Client: What chemical problem does this site on the thioredoxin domain-containing protein from Andropogoneae pose?

Consultant: It mixes exposed tryptophan, valine and proline side chains with acidic residues and an arginine. A binder has to cover the greasy parts while accommodating the charges beside them.

Client: The target sequence is: MGCCGSSAVDDEEHLDYSSGRVTIIPDLKCWEQKLEEANELGQTVVVKFSATWCGPCRNAAPLYAELSLKHSDLVFFSIDVDELPELVTQFDVRATPTFIFMRDMKEIDKLVGGNQEELQKKFDPYCQ

The starting 90-residue minibinder is: PETMEDFIYELFKNEDLLKFLKEFFKKYRKLKKSPTFEDLYDRLKKHGLAHFFEKFLEEAEKNNEEKYKRRFAMRVYFKVMEELEKLKKQ

This is the structural model for those sequences.
């Protein structure tokens, strides 16, 4: 009974990450625990703020899942804005999808929107 | 006029209400507080929208009420943020 929300997102109207290693964060307790675990391992975290009603969020989900497999040194989270509005406010998220990059418990980069070329560029070694 | 999109459209076609929502959400972001449906409802019914919310709540009851309310609040938030971003670019 971990704080993984995988059982809550395996049906319709959910973003499809089944092809990757994306961790669904269902609540603040899980957020705090998973973020702390990543921090203890010195890992960079990518956080996708999404909504099931957001077309661009659904369109970006396959690439996000693919990136999670290609970059096994990073940790990939997904947050449903409808379930965690507190984090939407904390990170000043103004559009969906928004991708937050974190290290040492702090935001180090942000990408707004579902442009897949821009998302891939964030993982290009020469651009990071 | 009974979809989530219809409710959002009705809310945002009123220019005075749009101005109010912009200020309301600026306050919440400044205070780093998350907006809730209840916060919106309390403020908007004071703006004379009780009948609008009567219809909204009837539809919410049919569609997993708590999730429907949260979705509405977040859709309103992101729409307002979009409008605020347009002003910054002008």
């Amino acid at each position: 009974m971990g704080c993984c929300g995988s059982s809550a997102v395996d049906d319709e109207e959910h973003l499809d990450y089944s092809s990757g290693r994306v961790t669904i964060i269902p609540d603040l307790k899980c957020w705090e625990q998973k973020l702390e675990e990543a921090n203890e391992l010195g890992q960079t975290v990518v956080v996708k703020f999404s909504a099931t009603w957001c077309g661009p969020c659904r369109n970006a989900a396959p690439l996000y899942a693919e990136l999670s497999l290609k970059h096994s040194d990073l940790v990939f989270f997904s947050i449903d804005v409808d379930e965690l509005p507190e984090l939407v406010t904390q990170f000043d998220v103004r559009a969906t999808p928004t991708f937050i990059f974190m290290r040492d418990m702090k935001e180090i980069d942000k990408l707004v929107g579902g442009n897949q070329e821009e998302l891939q560029k964030k993982f290009d070694p020469y651009c990071q | 006029p009974e979809t989530m999109e219809d409710f959002i459209y009705e809310l945002f076609k009123n220019e005075d209400l749009l101005k109010f929502l912009k200020e309301f959400f600026k306050k919440y972001r400044k205070l780093k507080k998350s907006p809730t449906f209840e916060d919106l409802y309390d403020r908007l019914k004071k703006h004379g929208l009780a009948h609008f919310f009567e219809k909204f709540l009837e539809e919410a009851e049919k569609n997993n009420e708590e999730k429907y309310k949260r979705r509405f609040a977040m859709r309103v938030y992101f729409k307002v943020m979009e409008e605020l971003e347009k002003l910054k670019k002008q």

Consultant: Every structure and binding effect here comes from computation, not experiment.

Client: In the first round, would the binder mutations Arg71Phe + Met74His + Arg75Met + Phe78Ser hurt binding?

Consultant: Yes, they're predicted to hurt badly. All lie in helix 5, where Phe78 touches the target's Trp53, Val81 and Val93 through Thr96. The variant has no reliable placement. Losing that ring is a plausible cause, though the mutations can't be separated.

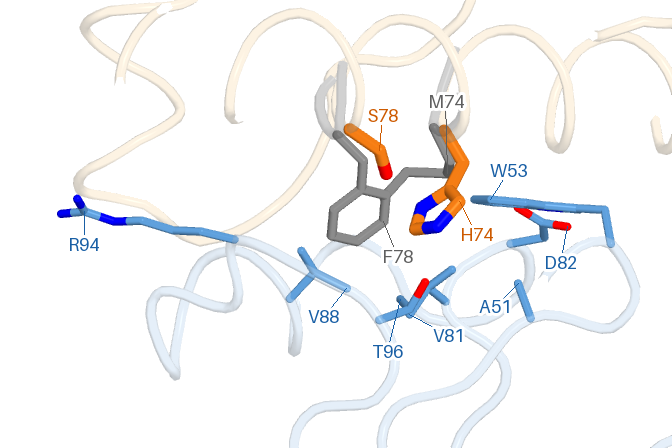
Phe78Ser and Met74His laid onto the starting pose near Trp53, Val81 and Val88, with old side chains gray, new ones orange and target residues blue. These views use one predicted model apiece and draw its polar contacts as dashes; some don't hold up in repeat predictions, and the text doesn't count them.

Client: Compared with the start, does Arg75Met alone improve binding?

Consultant: Yes, predicted binding improves, making this the current lead. Both side chains rest against the target's Trp53, and uncharged, flexible methionine may suit that ring better. The gain comes despite binder Met74 losing touch with the target's Pro85.

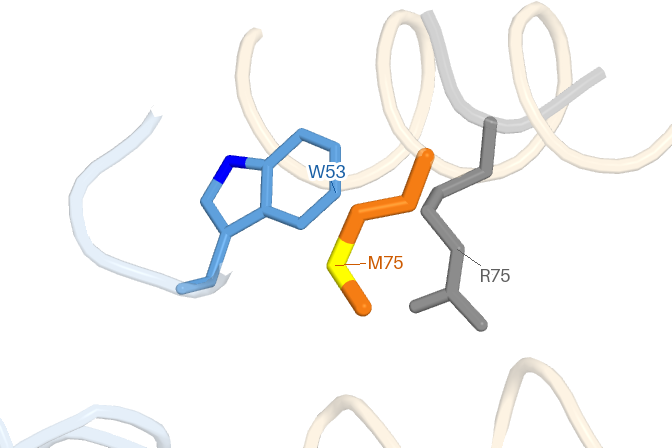
Arg75Met beside the target's Trp53.

Client: What's your verdict on Arg29Tyr + Arg71Asn + Met75Leu + Tyr77Trp?

Consultant: A major hindrance, by prediction. In the lead, Arg29 and Arg71 form salt bridges with the target's Asp92 and Asp82, Met75 meets Trp53, and Tyr77 meets Val88. The variant's binding position is too uncertain to apportion blame.

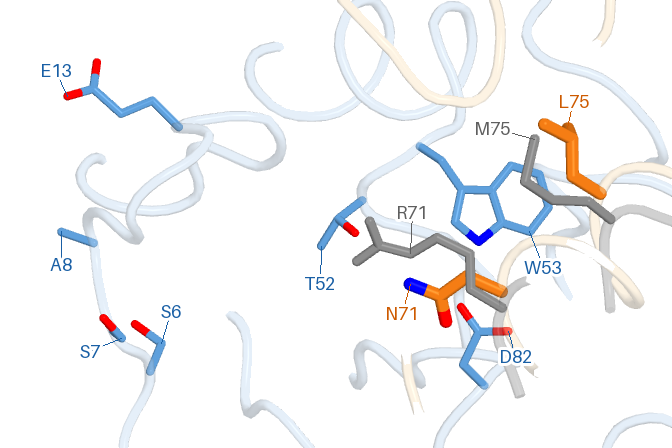
Arg71Asn and Met75Leu near the target's Thr52, Trp53 and Asp82.

Client: Is the Tyr77Lys variant a weaker or stronger partner?

Consultant: Much weaker, the model suggests. Tyrosine lies against the target's Val88 and hydrogen-bonds to the Val93 backbone, whereas lysine only grazes Val88 and Thr89. A slender, charged chain probably covers this patch poorly, and a new salt bridge from binder Glu85 to the target's Arg94 doesn't compensate.

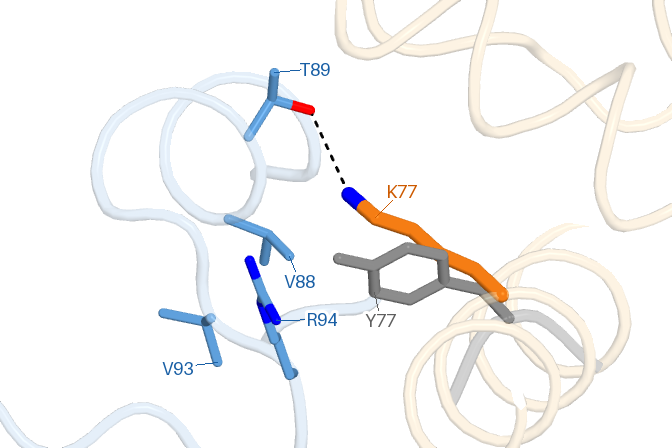
Tyr77Lys near the target's Val88, Thr89 and Val93.

Client: Would Arg29Ala + Ser34Ala + His47Asn + Met81Phe hurt?

Consultant: No, they should help greatly, and all enter the lead. Ala29, in helix 2, gives up the salt bridge to the target's Asp92 but removes a positive charge near Arg94. Loop residue Ala34 trades hydrogen bonds to Pro85 and Thr89 for close contact with Pro85 and Glu86. Phe81 takes methionine's place against Arg94, while position 47 stays off the interface. This round can't divide the credit.

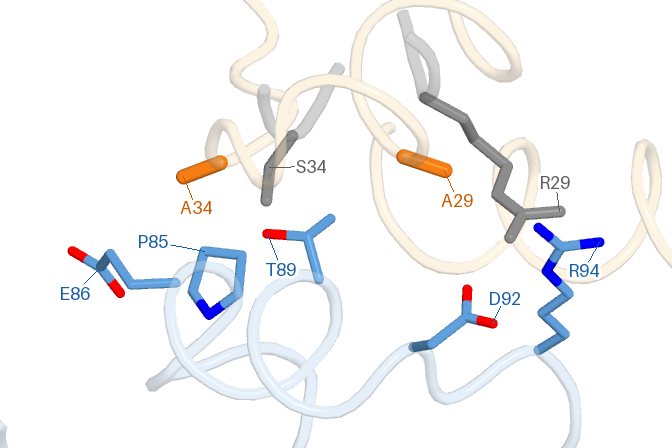
Ser34Ala and Arg29Ala near the target's Pro85, Glu86, Asp92 and Arg94.

Client: Against the current lead, does Asp6Glu improve binding?

Consultant: Yes, computed binding improves, so Glu6 is kept. Neither residue at this helix 1 position holds a contact with the target, and binder Tyr77 even loses its hydrogen bond to Val93. The contacts don't explain the gain.

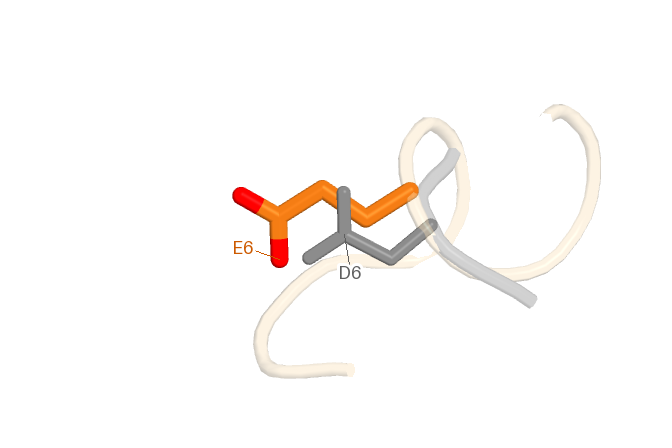
Asp6Glu, with no target residue close enough to draw.

Client: Is Glu2Leu + Ala34Ser + Met75Arg + Val80Ala a help, a hindrance or neither?

Consultant: A large predicted hindrance. Ser34 only brushes the target's Pro85 and Glu86, where alanine sits snugly, and Arg75 returns a charge to Trp53. Either could contribute, as could positions 2 and 80, although they lie off the interface.

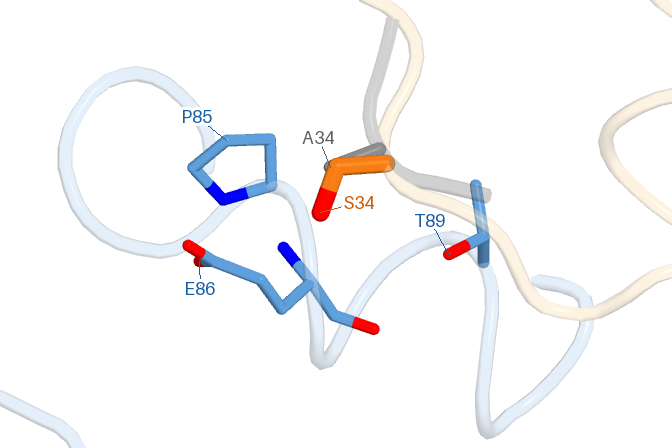
Ala34Ser near the target's Pro85, Glu86 and Thr89.

Client: Does Lys32Pro + Arg70Tyr + Met74Leu + Phe81Tyr make a weaker or stronger partner?

Consultant: Far weaker, it's predicted, with no dependable bound arrangement. In the lead, Arg70 pairs with the target's Glu83 and hydrogen-bonds to the Asp82 backbone, while Met74 covers Val81, Pro85 and Val88. Tyrosine can't supply that salt bridge, but no single culprit is established.

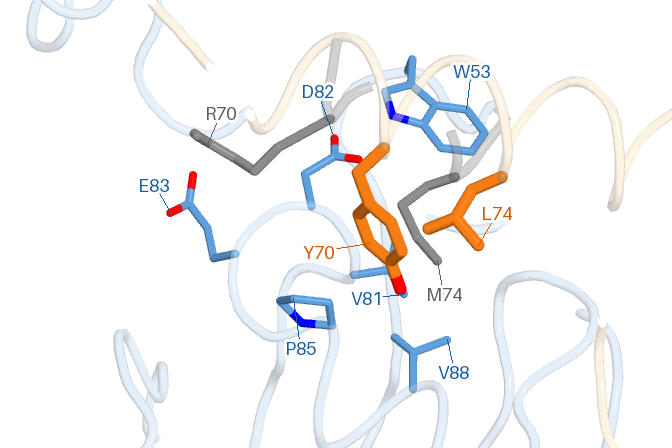
Met74Leu and Arg70Tyr near the target's Val81, Asp82, Glu83 and Pro85.

Client: Would Tyr28Met hurt binding?

Consultant: No, the prediction shows no real effect, and the lead keeps tyrosine. Both residues just skim the target's Thr89 from helix 2, so the ring itself seems dispensable.

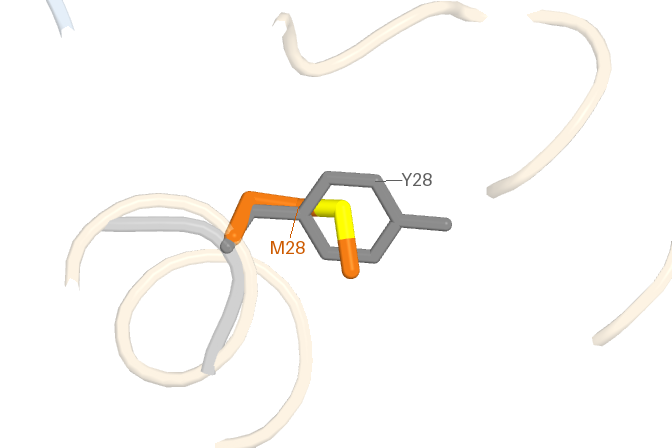
Tyr28Met, with no target residue within drawing range.

Client: Does Tyr77Phe improve on the lead?

Consultant: No, predicted binding declines sharply. Tyrosine rests on the target's Val88 and Thr89, while phenylalanine scarcely reaches Val88 and Val93. The hydroxyl may help seat the ring, though the lead already lacks the Val93 hydrogen bond, so losing that can't be the explanation.

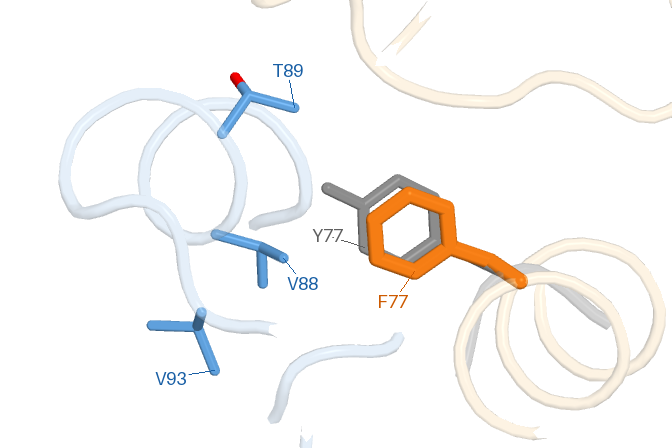
Tyr77Phe beside the target's Val88, Thr89 and Val93.

Client: What's your verdict on Tyr28Ala?

Consultant: A serious hindrance in the model. Only a faint contact with the target's Thr89 disappears. Since methionine is tolerated, bulk here may support the binder's own structure.

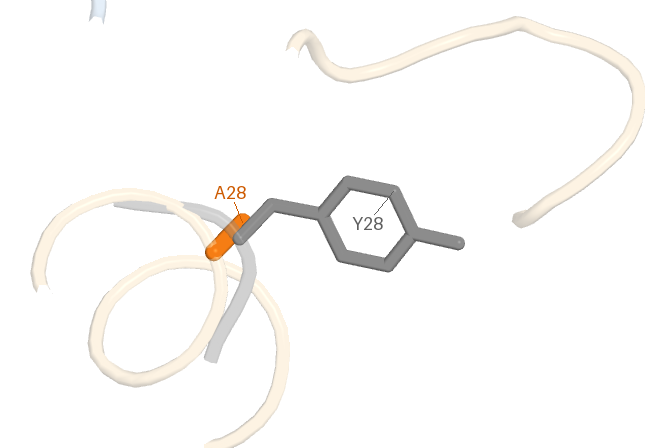
Tyr28Ala, with no target residue near enough to show.

Client: Is Phe7Ile + Ala34Ser + Met75Arg + Tyr77Lys weaker or stronger?

Consultant: Much weaker, as computed. Ser34 shifts from the target's Pro85 and Glu86 to Thr89, Arg75 still meets Trp53, and position 7 stays clear of the target. Lys77 hydrogen-bonds to the Val93 backbone but abandons Val88 and Thr89. Its earlier solo result makes it a suspect.

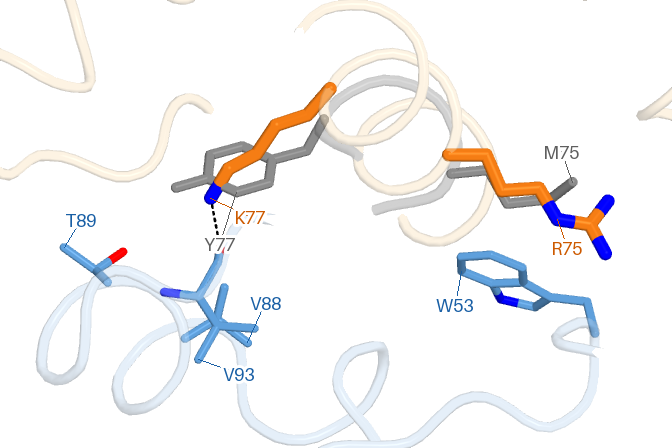
Tyr77Lys and Met75Arg near the target's Trp53, Val88, Thr89 and Val93.

Client: Would Phe81Met hurt?

Consultant: Yes, it's expected to hurt a lot. Both residues contact the target's Arg94, but an aromatic face may suit arginine's flat, charged group better. Binder Tyr77 also slips off Thr89, despite regaining its Val93 hydrogen bond. This isolates Phe81 as a contributor to the lead.

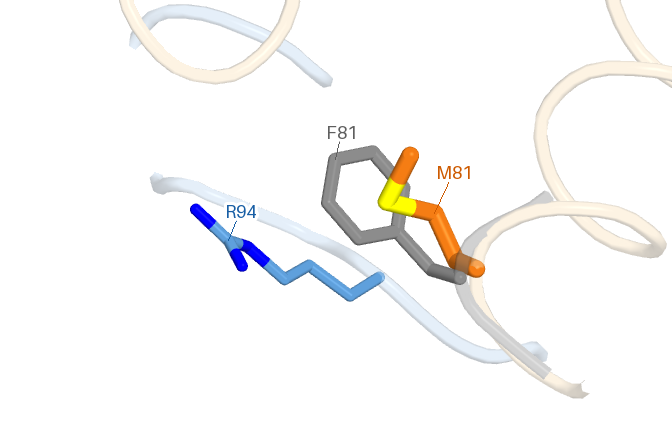
Phe81Met against the target's Arg94.

Client: Does Lys32Val bind better than the lead?

Consultant: No, modelled binding falls steeply. This loop lysine lightly touches the target's Thr89 and Gln90, and valine actually makes firmer contact with Gln90. The contacts leave the loss unexplained.

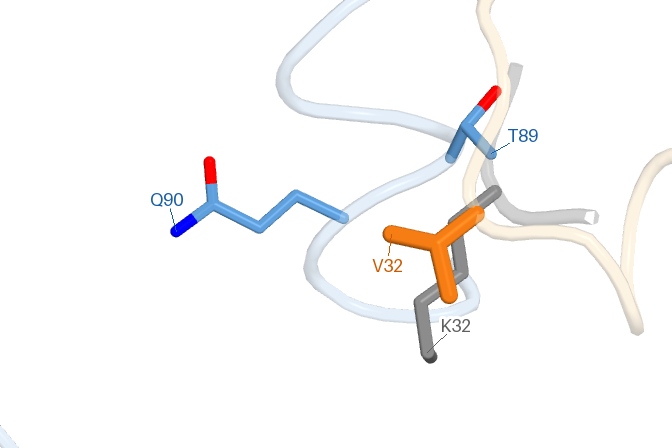
Lys32Val near the target's Thr89 and Gln90.

Client: Is Ala29Asn + Ala34Leu + Arg71Lys + Phe81Leu a help or a hindrance?

Consultant: A severe hindrance, by prediction. Lys71 stays against the target's Trp53 but loses arginine's Thr52 hydrogen bond and Asp82 salt bridge, so charge alone may not suffice. Asn29 hydrogen-bonds to Arg94, and Leu81 still touches it. Leu34 reaches Val88 while binder Met74 and Tyr77 leave it, which suggests crowding, though no mutation is isolated.

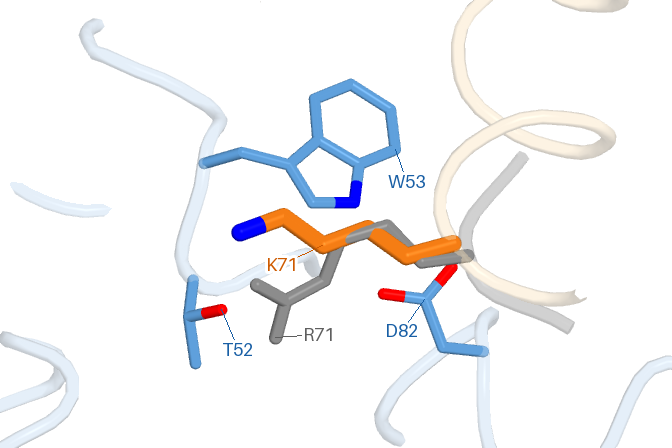
Arg71Lys near the target's Thr52, Trp53 and Asp82.

Client: Is Lys33Asn a weaker or stronger partner?

Consultant: Far weaker, the prediction says. The loop loses a glancing contact with the target's Thr89, and binder Arg71 loses its Thr52 hydrogen bond. A subtle shift in seating is possible, but these changes hardly explain such a drop.

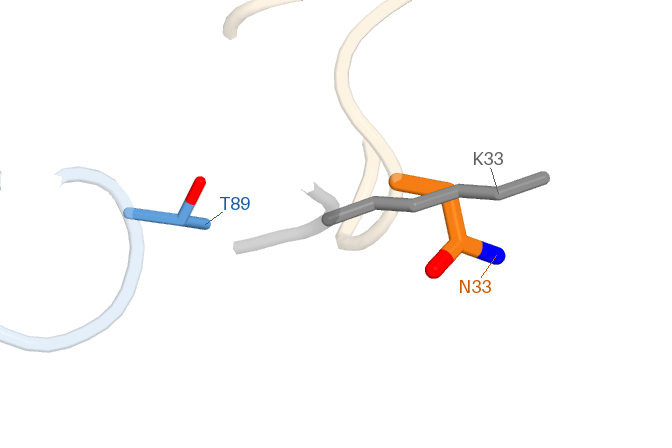
Lys33Asn near the target's Thr89.

Client: Would Ala34Ser + Met75Arg + Tyr77Lys + Phe81Met hurt?

Consultant: Yes, the predicted damage is heavy, and no credible pose emerges. These replace the residues facing the target's Pro85, Trp53, Val88 and Arg94, respectively. Separate comparisons disfavor the last three substitutions, so their costs may accumulate.

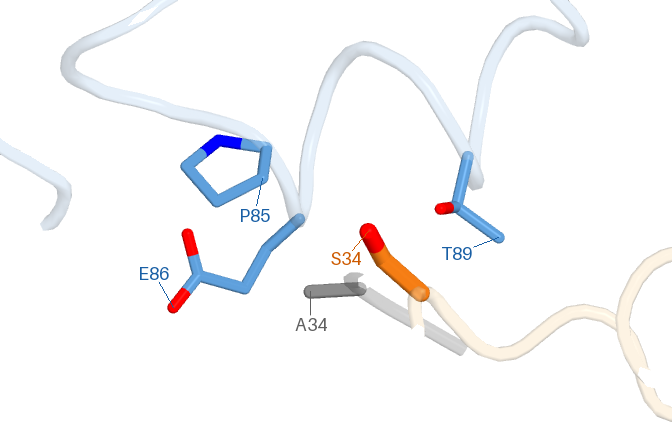
Ala34Ser near the target's Pro85, Glu86 and Thr89.

Client: Compared with the lead, does Glu5Ala + Phe52His + Asn63Lys + Met75Arg improve binding?

Consultant: No, computed binding declines greatly. Only position 75 touches the target, meeting Trp53 before and after. The result fits the earlier preference for methionine, though the other mutations could disturb the binder's fold.

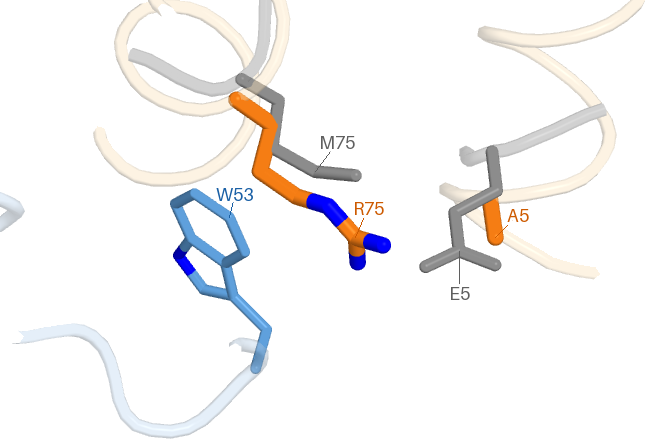
Met75Arg and Glu5Ala, with the target's Trp53.

Client: What's your verdict on Lys32Gln?

Consultant: A large hindrance, as modelled. Glutamine keeps a light touch on the target's Thr89 but leaves Gln90, and binder Tyr77 loses Thr89. Valine and glutamine both remove a positive charge, which might matter near this acidic surface, although no salt bridge shows it.

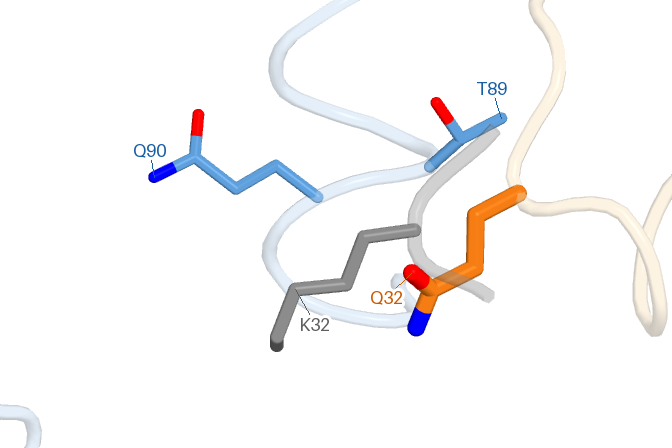
Lys32Gln near the target's Thr89 and Gln90.

Client: Which design comes out best overall?

Consultant: The lead from round six, carrying Asp6Glu + Arg29Ala + Ser34Ala + His47Asn + Arg75Met + Met81Phe. It's predicted to bind far better than the start, with a confidently modelled interface.

Its sequence is: PETMEEFIYELFKNEDLLKFLKEFFKKYAKLKKAPTFEDLYDRLKKNGLAHFFEKFLEEAEKNNEEKYKRRFAMMVYFKVFEELEKLKKQ

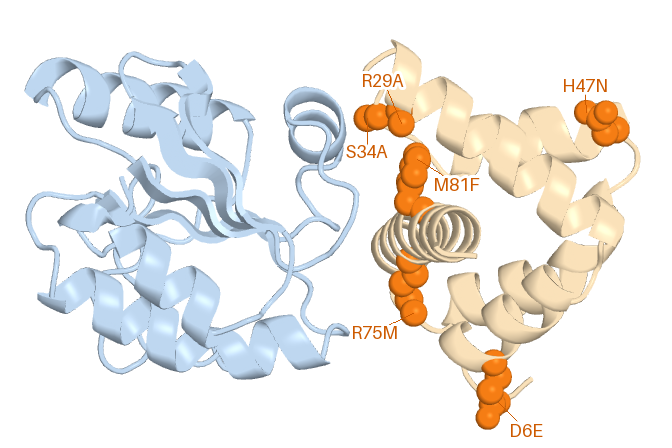
The final complex, with the target pale blue, the binder pale orange and side chains that differ from the start as orange spheres.

Client: So what does this target want from a binder?

Consultant: The predictions favor a largely hydrophobic face on helix 5, edged with arginines. Single mutations support methionine at 75 against the target's Trp53, tyrosine at 77 over Val88 and Thr89, and phenylalanine at 81 against Arg94.

Other preferences rest on contacts and combined mutations. Binder Phe78 spans the target's Trp53, Val81, Val88 and Val93 through Thr96, while Met74 covers Val81, Pro85 and Val88. Arg70 and Arg71 pair with the target's Glu83 and Asp82, and small Ala34 fits against Pro85 and Glu86.

Around that core, the predictions favor keeping the binder's Lys32, Lys33, Glu6 and a bulky residue at 28, despite little or no target contact. They argue against arginine at 75, lysine or phenylalanine at 77, methionine at 81, and assuming that an extra hydrogen bond or salt bridge repays lost packing.